Mutations in a minibinder against a Nocardia TNT domain-containing protein

The target was a TNT domain-containing protein from Nocardia, with the sequence: MGSAVPAEPFFPGSSGSGSAAPNEPCRPGTPDIAPETTTFYDADRQYLGPDPLPEQPPVAPLLPGYQRFGALDADAFVAKYRTDEGWWIYPPDDGFEVLNGEPVRYEEVLSPGERLDRFGYAGGAFLAPQGDSFAERALPPQNLNTPSGTPLSNYHQYCVLESFRVDAGPIAAWFEQPGGGTQYKLESSYLPEAGQALSVTWLLDNGYLVEERPTGTDAP

The starting minibinder had the sequence: QAKRAKMTAAIREKAFSILRDDDRRYRRLKALENGITDFEGVDKLDDVNEDDYTEDELLTIYMTSQY

Computed backbone of the complex, before any changes:
């Protein structure tokens, strides 16, 4: 009964935020470059992702519950989610879950010290709270490939330096994944100075975000 | 059957633009880690050799930057 500090509620499996100390100031850090993916689920269809799946942090802890094609086989998955021209078919409404015919999204302010992450190059408009499982993001398996010169699965962690507004909301089920994680979508009306250049890259170049080194992956 | 996108000059050019932006950003991050905030010299470096990339790699670069 004489505890000096009450225990805080802890959601290690729910939040997935076991990274750098939350709410501390941002600490710029260069992630380690990982070996390029050379063994694929299907060498002729490399967009179906690596096999084996990544086995190292920070990516492996995000993979519990992930089934590459859900209940489909590979050919059915490709038939459902790729055009005849070879592009992924993404969900409507920017991928936000739909309730009663309307996408569930709301304005949210991301504040200094908040930690975010992303699987992919920074040219896009989507971020997530750091640590959501891969299955909750409803991404195609291609995002688990490690391109030459990138961290494992091209996975990046970011820290907010200056406040900005986003559209936020739950991710719709897609790519045979359950979704249900949170996505933050950049919206030009909230950052009109970016114009058509608005992207994670723009945020990094303009002092809104900085990349951090994932914990547990310290370079020797 | 493979349903792989056809490489065009526009896709190739965009993929290398993405790659070069990424390369510049890593060099800026490294500079910032060392307390350097004037990026003029760092921004002019270019270590990308276009001959090192296959079409499959370029398509991955292109597609994983979109969302």

All structures and effects on binding were computational predictions, not measurements.

The first design combined K3H, in the binder's N-terminal loop, with I61W, in helix 3. K3 had formed a salt bridge with target D84 and contacted V78 and R82, while I61 had rested against target Y121. In the prediction, the pair rendered the binder far less sticky toward the target. H3 stayed against V78 and R82 but lost the salt bridge, and W61 reached target P147 as well as Y121. Either the lost charge or the added bulk could have been responsible, and neither mutation was kept.

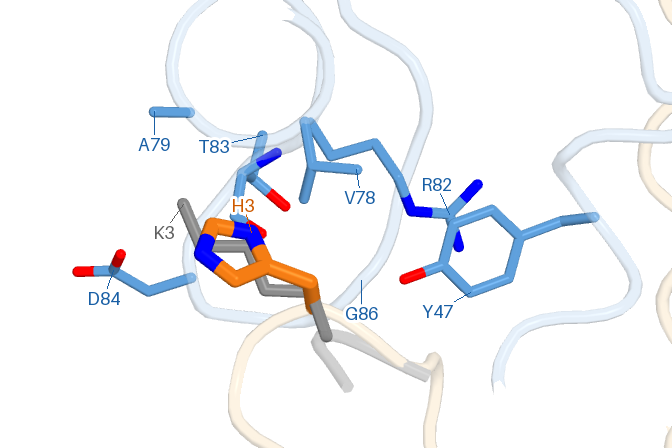
K3H near target V78, R82 and D84, with the old side chain in gray, the new one in orange and target residues in blue. Dashes in these pictures mark polar contacts in a single prediction; the text follows the consensus of the predictions, so the two can differ.

L29A shortened a helix 1 leucine that had lain against target G29, T30 and E211. Carrying L29A, the binder was predicted to attach about as firmly as the starting design. The alanine only grazed T30, which suggested that the leucine's contacts contributed little. The mutation was not carried forward.

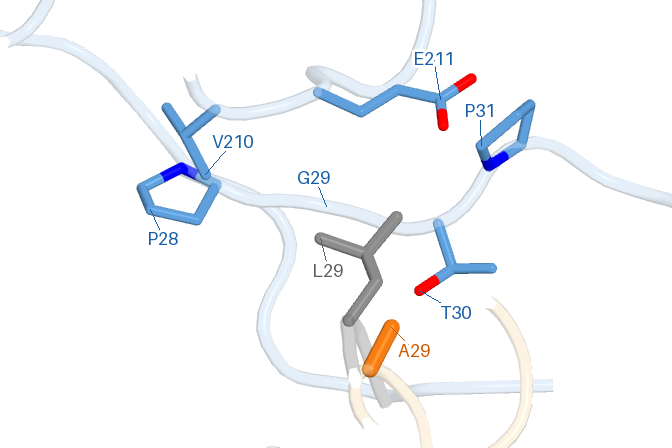
L29A beside target G29, T30 and E211.

R28Y replaced a helix 1 arginine that had formed a salt bridge with target D205. When binding was computed for this variant, the result was a large loss relative to the starting design. The tyrosine could not be placed with confidence, but as a neutral residue it could not have reproduced the charge pair, a likely reason for the loss. R28 was retained.

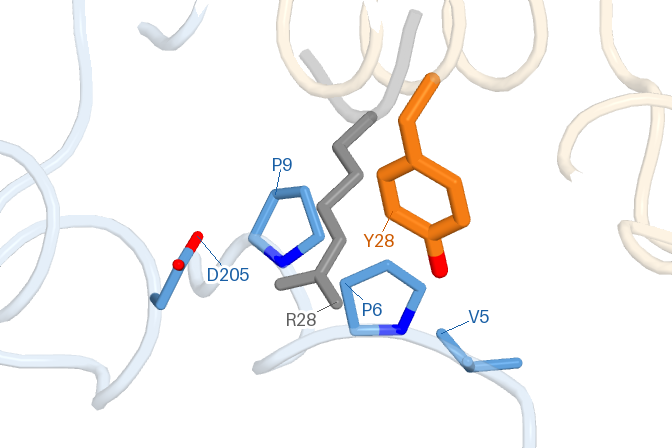
R28Y with target V5, P6, P9 and D205.

In helix 3, T60H altered a threonine that had hydrogen-bonded to target Q142. Against the target, the variant was predicted to perform worse than the starting design, and it was dropped. The histidine kept a hydrogen bond to Q142 and also touched target P147, but binder M63 lost contact with Q142, and binder A5 with target G86. The larger side chain may have unsettled the packing around it.

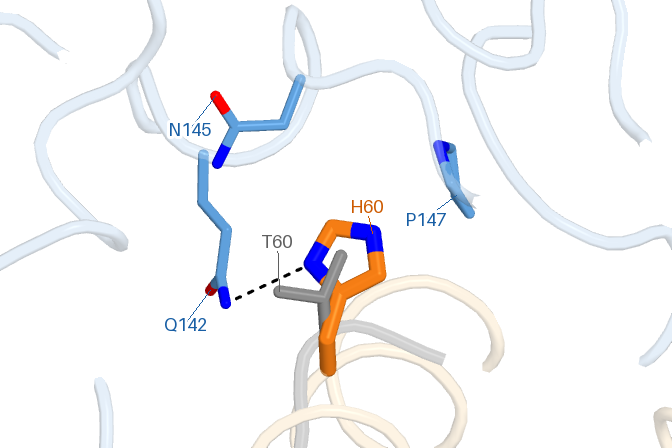
T60H beside target Q142, N145 and P147.

T60I exchanged the same threonine, and its hydroxyl group, for a nonpolar side chain. In the model, this rendered the binder less sticky than the starting design. Isoleucine lay against target Q142 without a hydrogen bond, and the same contacts of binder A5 and M63 disappeared. Because histidine had kept the bond and still fared worse, size seemed a likelier common cause than polarity. T60 stayed.

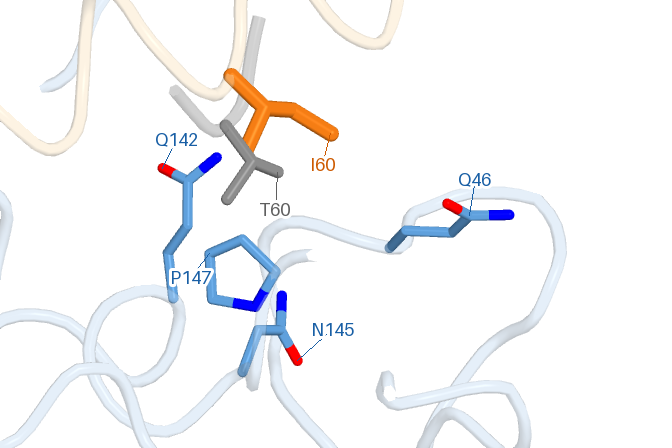
T60I among target Q46, Q142, N145 and P147.

K30N changed a helix 1 lysine that had leaned on target T30. Carrying K30N, the binder was expected to attach with roughly equal firmness. A hydrogen bond involving the backbone now linked N30 to T30, while binder Y26 lost its contact with that threonine. These small changes may have offset each other, and the starting design remained the best design so far.

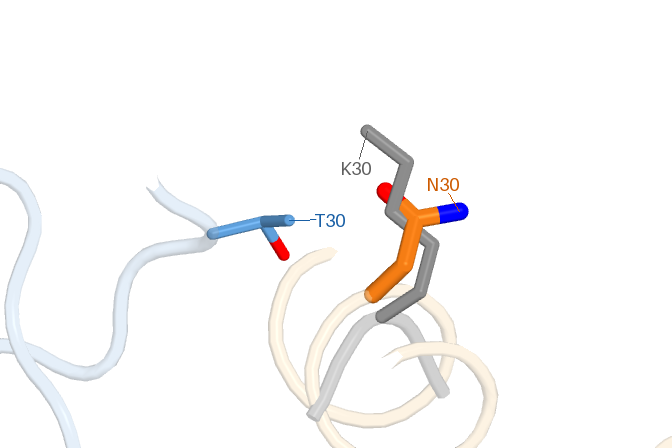
K30N next to target T30.

M63R placed a positive charge in helix 3, where methionine had packed against target W87 and Q142. The predicted result for binding was a large loss relative to the starting design. The arginine still touched W87 and hydrogen-bonded to the backbone of target G86, but it sat close to target R82. Repulsion between the two arginines probably outweighed the new bond, and the mutation was discarded.

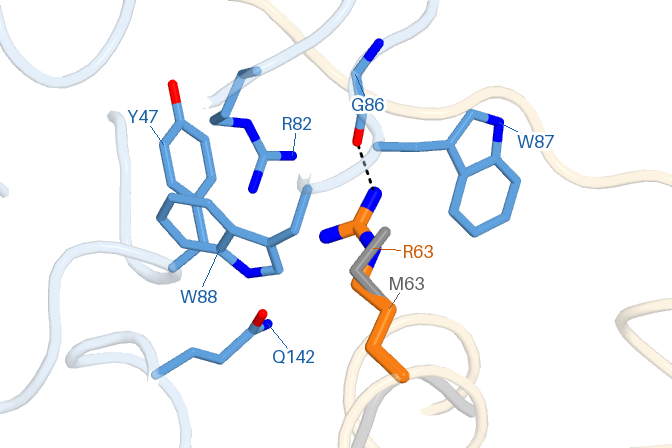
M63R among target R82, G86, W87 and Q142.

R28H returned to the binder arginine paired with target D205. In the prediction, this variant performed far worse than the starting design and was set aside. Histidine, which is shorter and mostly uncharged at neutral pH, made no stable contact with the target. As with tyrosine, the missing salt bridge was the simplest explanation.

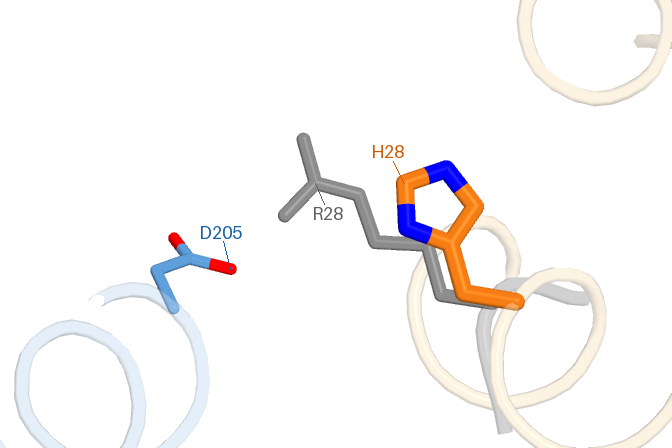
R28H with target D205.

E57K reversed the charge of a helix 3 glutamate that had sat near the similarly charged target E36. As modelled, the mutation rendered the binder less sticky than the starting design. The lysine formed a salt bridge with E36, an apparently favorable exchange, so the contacts did not explain the result. E57 was retained.

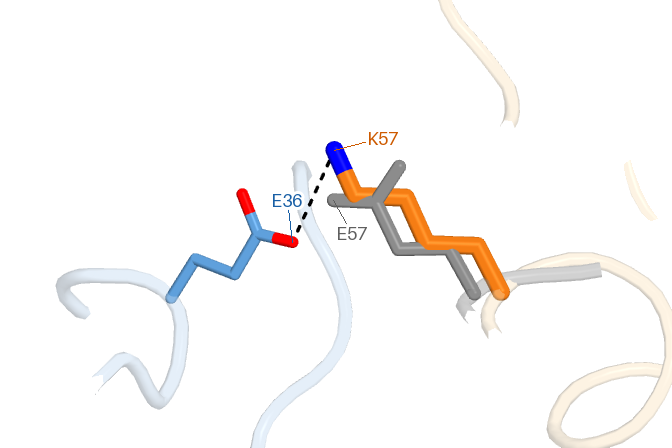
E57K next to target E36.

T60Y put an aromatic ring in place of the threonine bonded to target Q142. Carrying T60Y, the binder was predicted to attach less firmly than the starting design. The tyrosine touched target Q142 and P147 and hydrogen-bonded to the backbone of N145. Further along helix 3, however, binder M63, T64 and S65 lost contacts with target Q142, N143 and R118, respectively. Bulk at position 60 again appeared to disturb its neighbors, and the mutation was not kept.

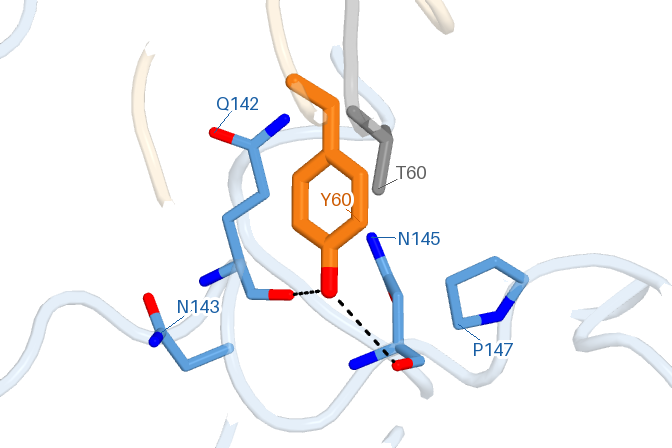
T60Y among target Q142, N143, N145 and P147.

R25Q substituted a neutral amide for a helix 1 arginine that had rested on target L204. When binding was computed, the result was a gain over the starting design. The glutamine preserved the L204 contact and added a hydrogen bond to target D205, already the partner of binder R24 and R28. Nearby, binder D21 came against target T201. A fuller polar network around D205 probably accounted for the gain, despite some lost packing in helix 3, and this became the best design so far.

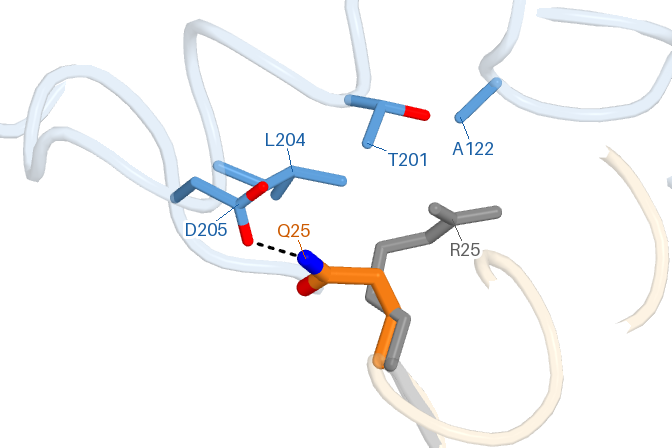
R25Q beside target T201, L204 and D205.

On that background, Y62V reduced a helix 3 tyrosine that had lain against target W87. The variant was predicted to perform better than the best design so far. Valine still touched W87, while binder M63 regained its contact with target Q142 and binder T64 formed a backbone hydrogen bond with target Y121. The smaller side chain may have let the helix settle more closely. Y62V was carried forward with R25Q.

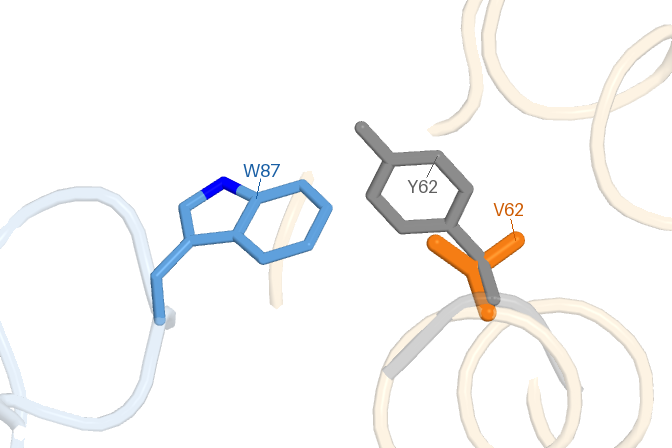
Y62V against target W87.

The next design added A5H and K30Q. A5, in the N-terminal loop, had sat against target G86 and W87, and K30 against target T30. Together the mutations rendered the modelled binder less sticky than the best design so far. H5 hydrogen-bonded to target W87 and the backbone of E85, but binder K3 lost contacts with target V78 and R82, and Q30 hardly reached T30. The histidine may have displaced the loop, although its effect could not be separated from that of K30Q. Both were dropped.

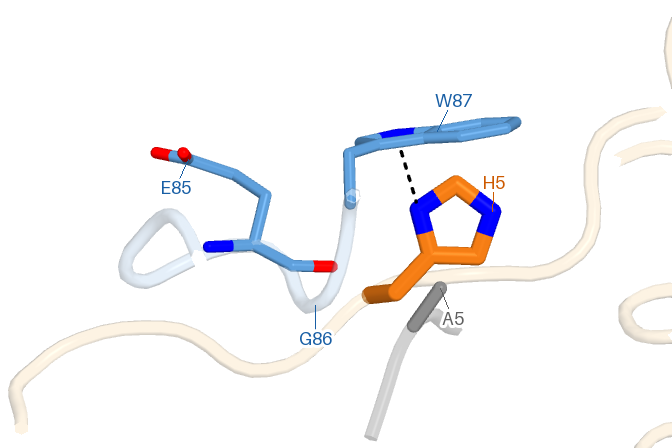
A5H beside target E85, G86 and W87.

R28F placed a nonpolar ring where the binder's arginine had paired with target D205. Carrying R28F, the binder was expected to attach far less firmly than the best design so far. Phenylalanine found no lasting partner on the target, and the binder's N-terminal loop also lost contacts. The outcome matched those for tyrosine and histidine and again pointed to the salt bridge, so R28 stayed.

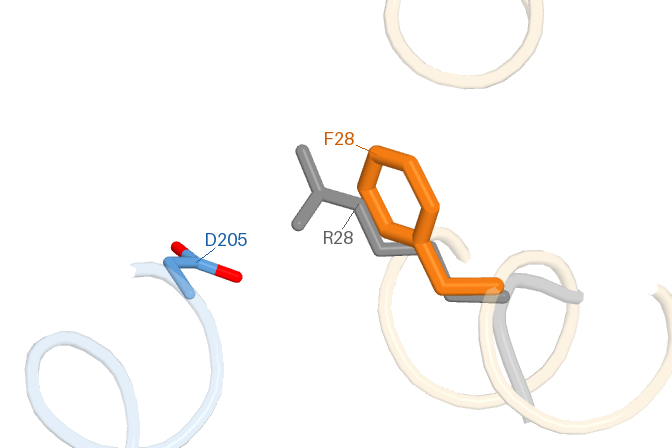
R28F with target D205.

M63E and Y67W were then introduced together. M63 had touched target W87 and Q142, while the C-terminal Y67 had lain against target Y90 and F126 and made a backbone hydrogen bond to R118. The predicted result for binding was a gain over the best design so far, and both were kept. E63 retained the methionine's packing and added a salt bridge with target R82 and a hydrogen bond to W88. W67 kept the tyrosine's contacts, extended over target P91, D94 and G95, and formed a backbone hydrogen bond with F126. Complementary charge at position 63 would fit the earlier loss with arginine, but the broader ring could also have helped, and neither mutation was tested alone.

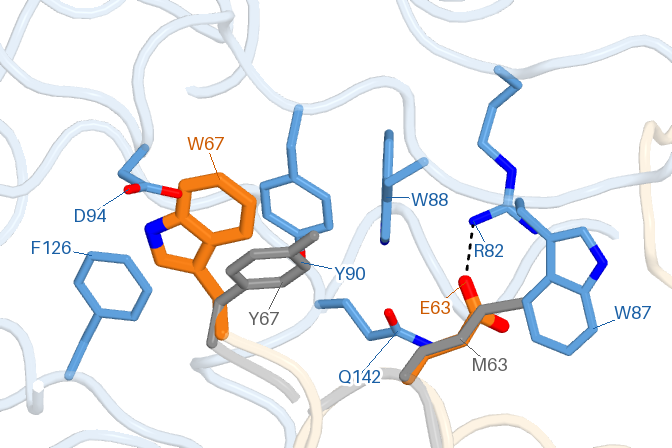
M63E and Y67W among target R82, W87, W88, Y90, D94 and F126.

The best design overall carried R25Q, Y62V, M63E and Y67W. Its interface was modelled with confidence, and it was predicted to bind far better than the starting design.

Its sequence was: QAKRAKMTAAIREKAFSILRDDDRQYRRLKALENGITDFEGVDKLDDVNEDDYTEDELLTIVETSQW

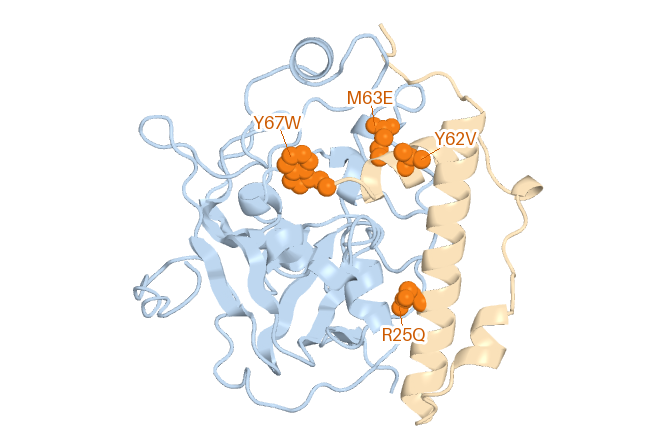
The final complex, with the target in pale blue, the binder in pale orange and the side chains that differ from the start as orange spheres.

Taken together, the predictions favored a binder that surrounded target D205 with polar partners from helix 1. Arginine at position 28 was the clearest requirement, since every ring tried there caused a large predicted loss, and it was accompanied by R24 and a glutamine at 25. In helix 3, they favored a compact valine at 62 against target W87. They also favored, as a pair, glutamate at 63 facing target R82 and tryptophan at 67 over target Y90 and F126. Binder positions 29 and 30 tolerated alanine and asparagine, respectively, without benefit.

The predictions argued against a positive charge at binder position 63, lysine at 57, and side chains larger than threonine at 60. They also supported leaving binder K3, A5 and I61 in place, though only on the evidence of double mutations. A new contact was not enough on its own to improve predicted binding to this target, and bulkier residues often gained theirs while existing contacts elsewhere were lost.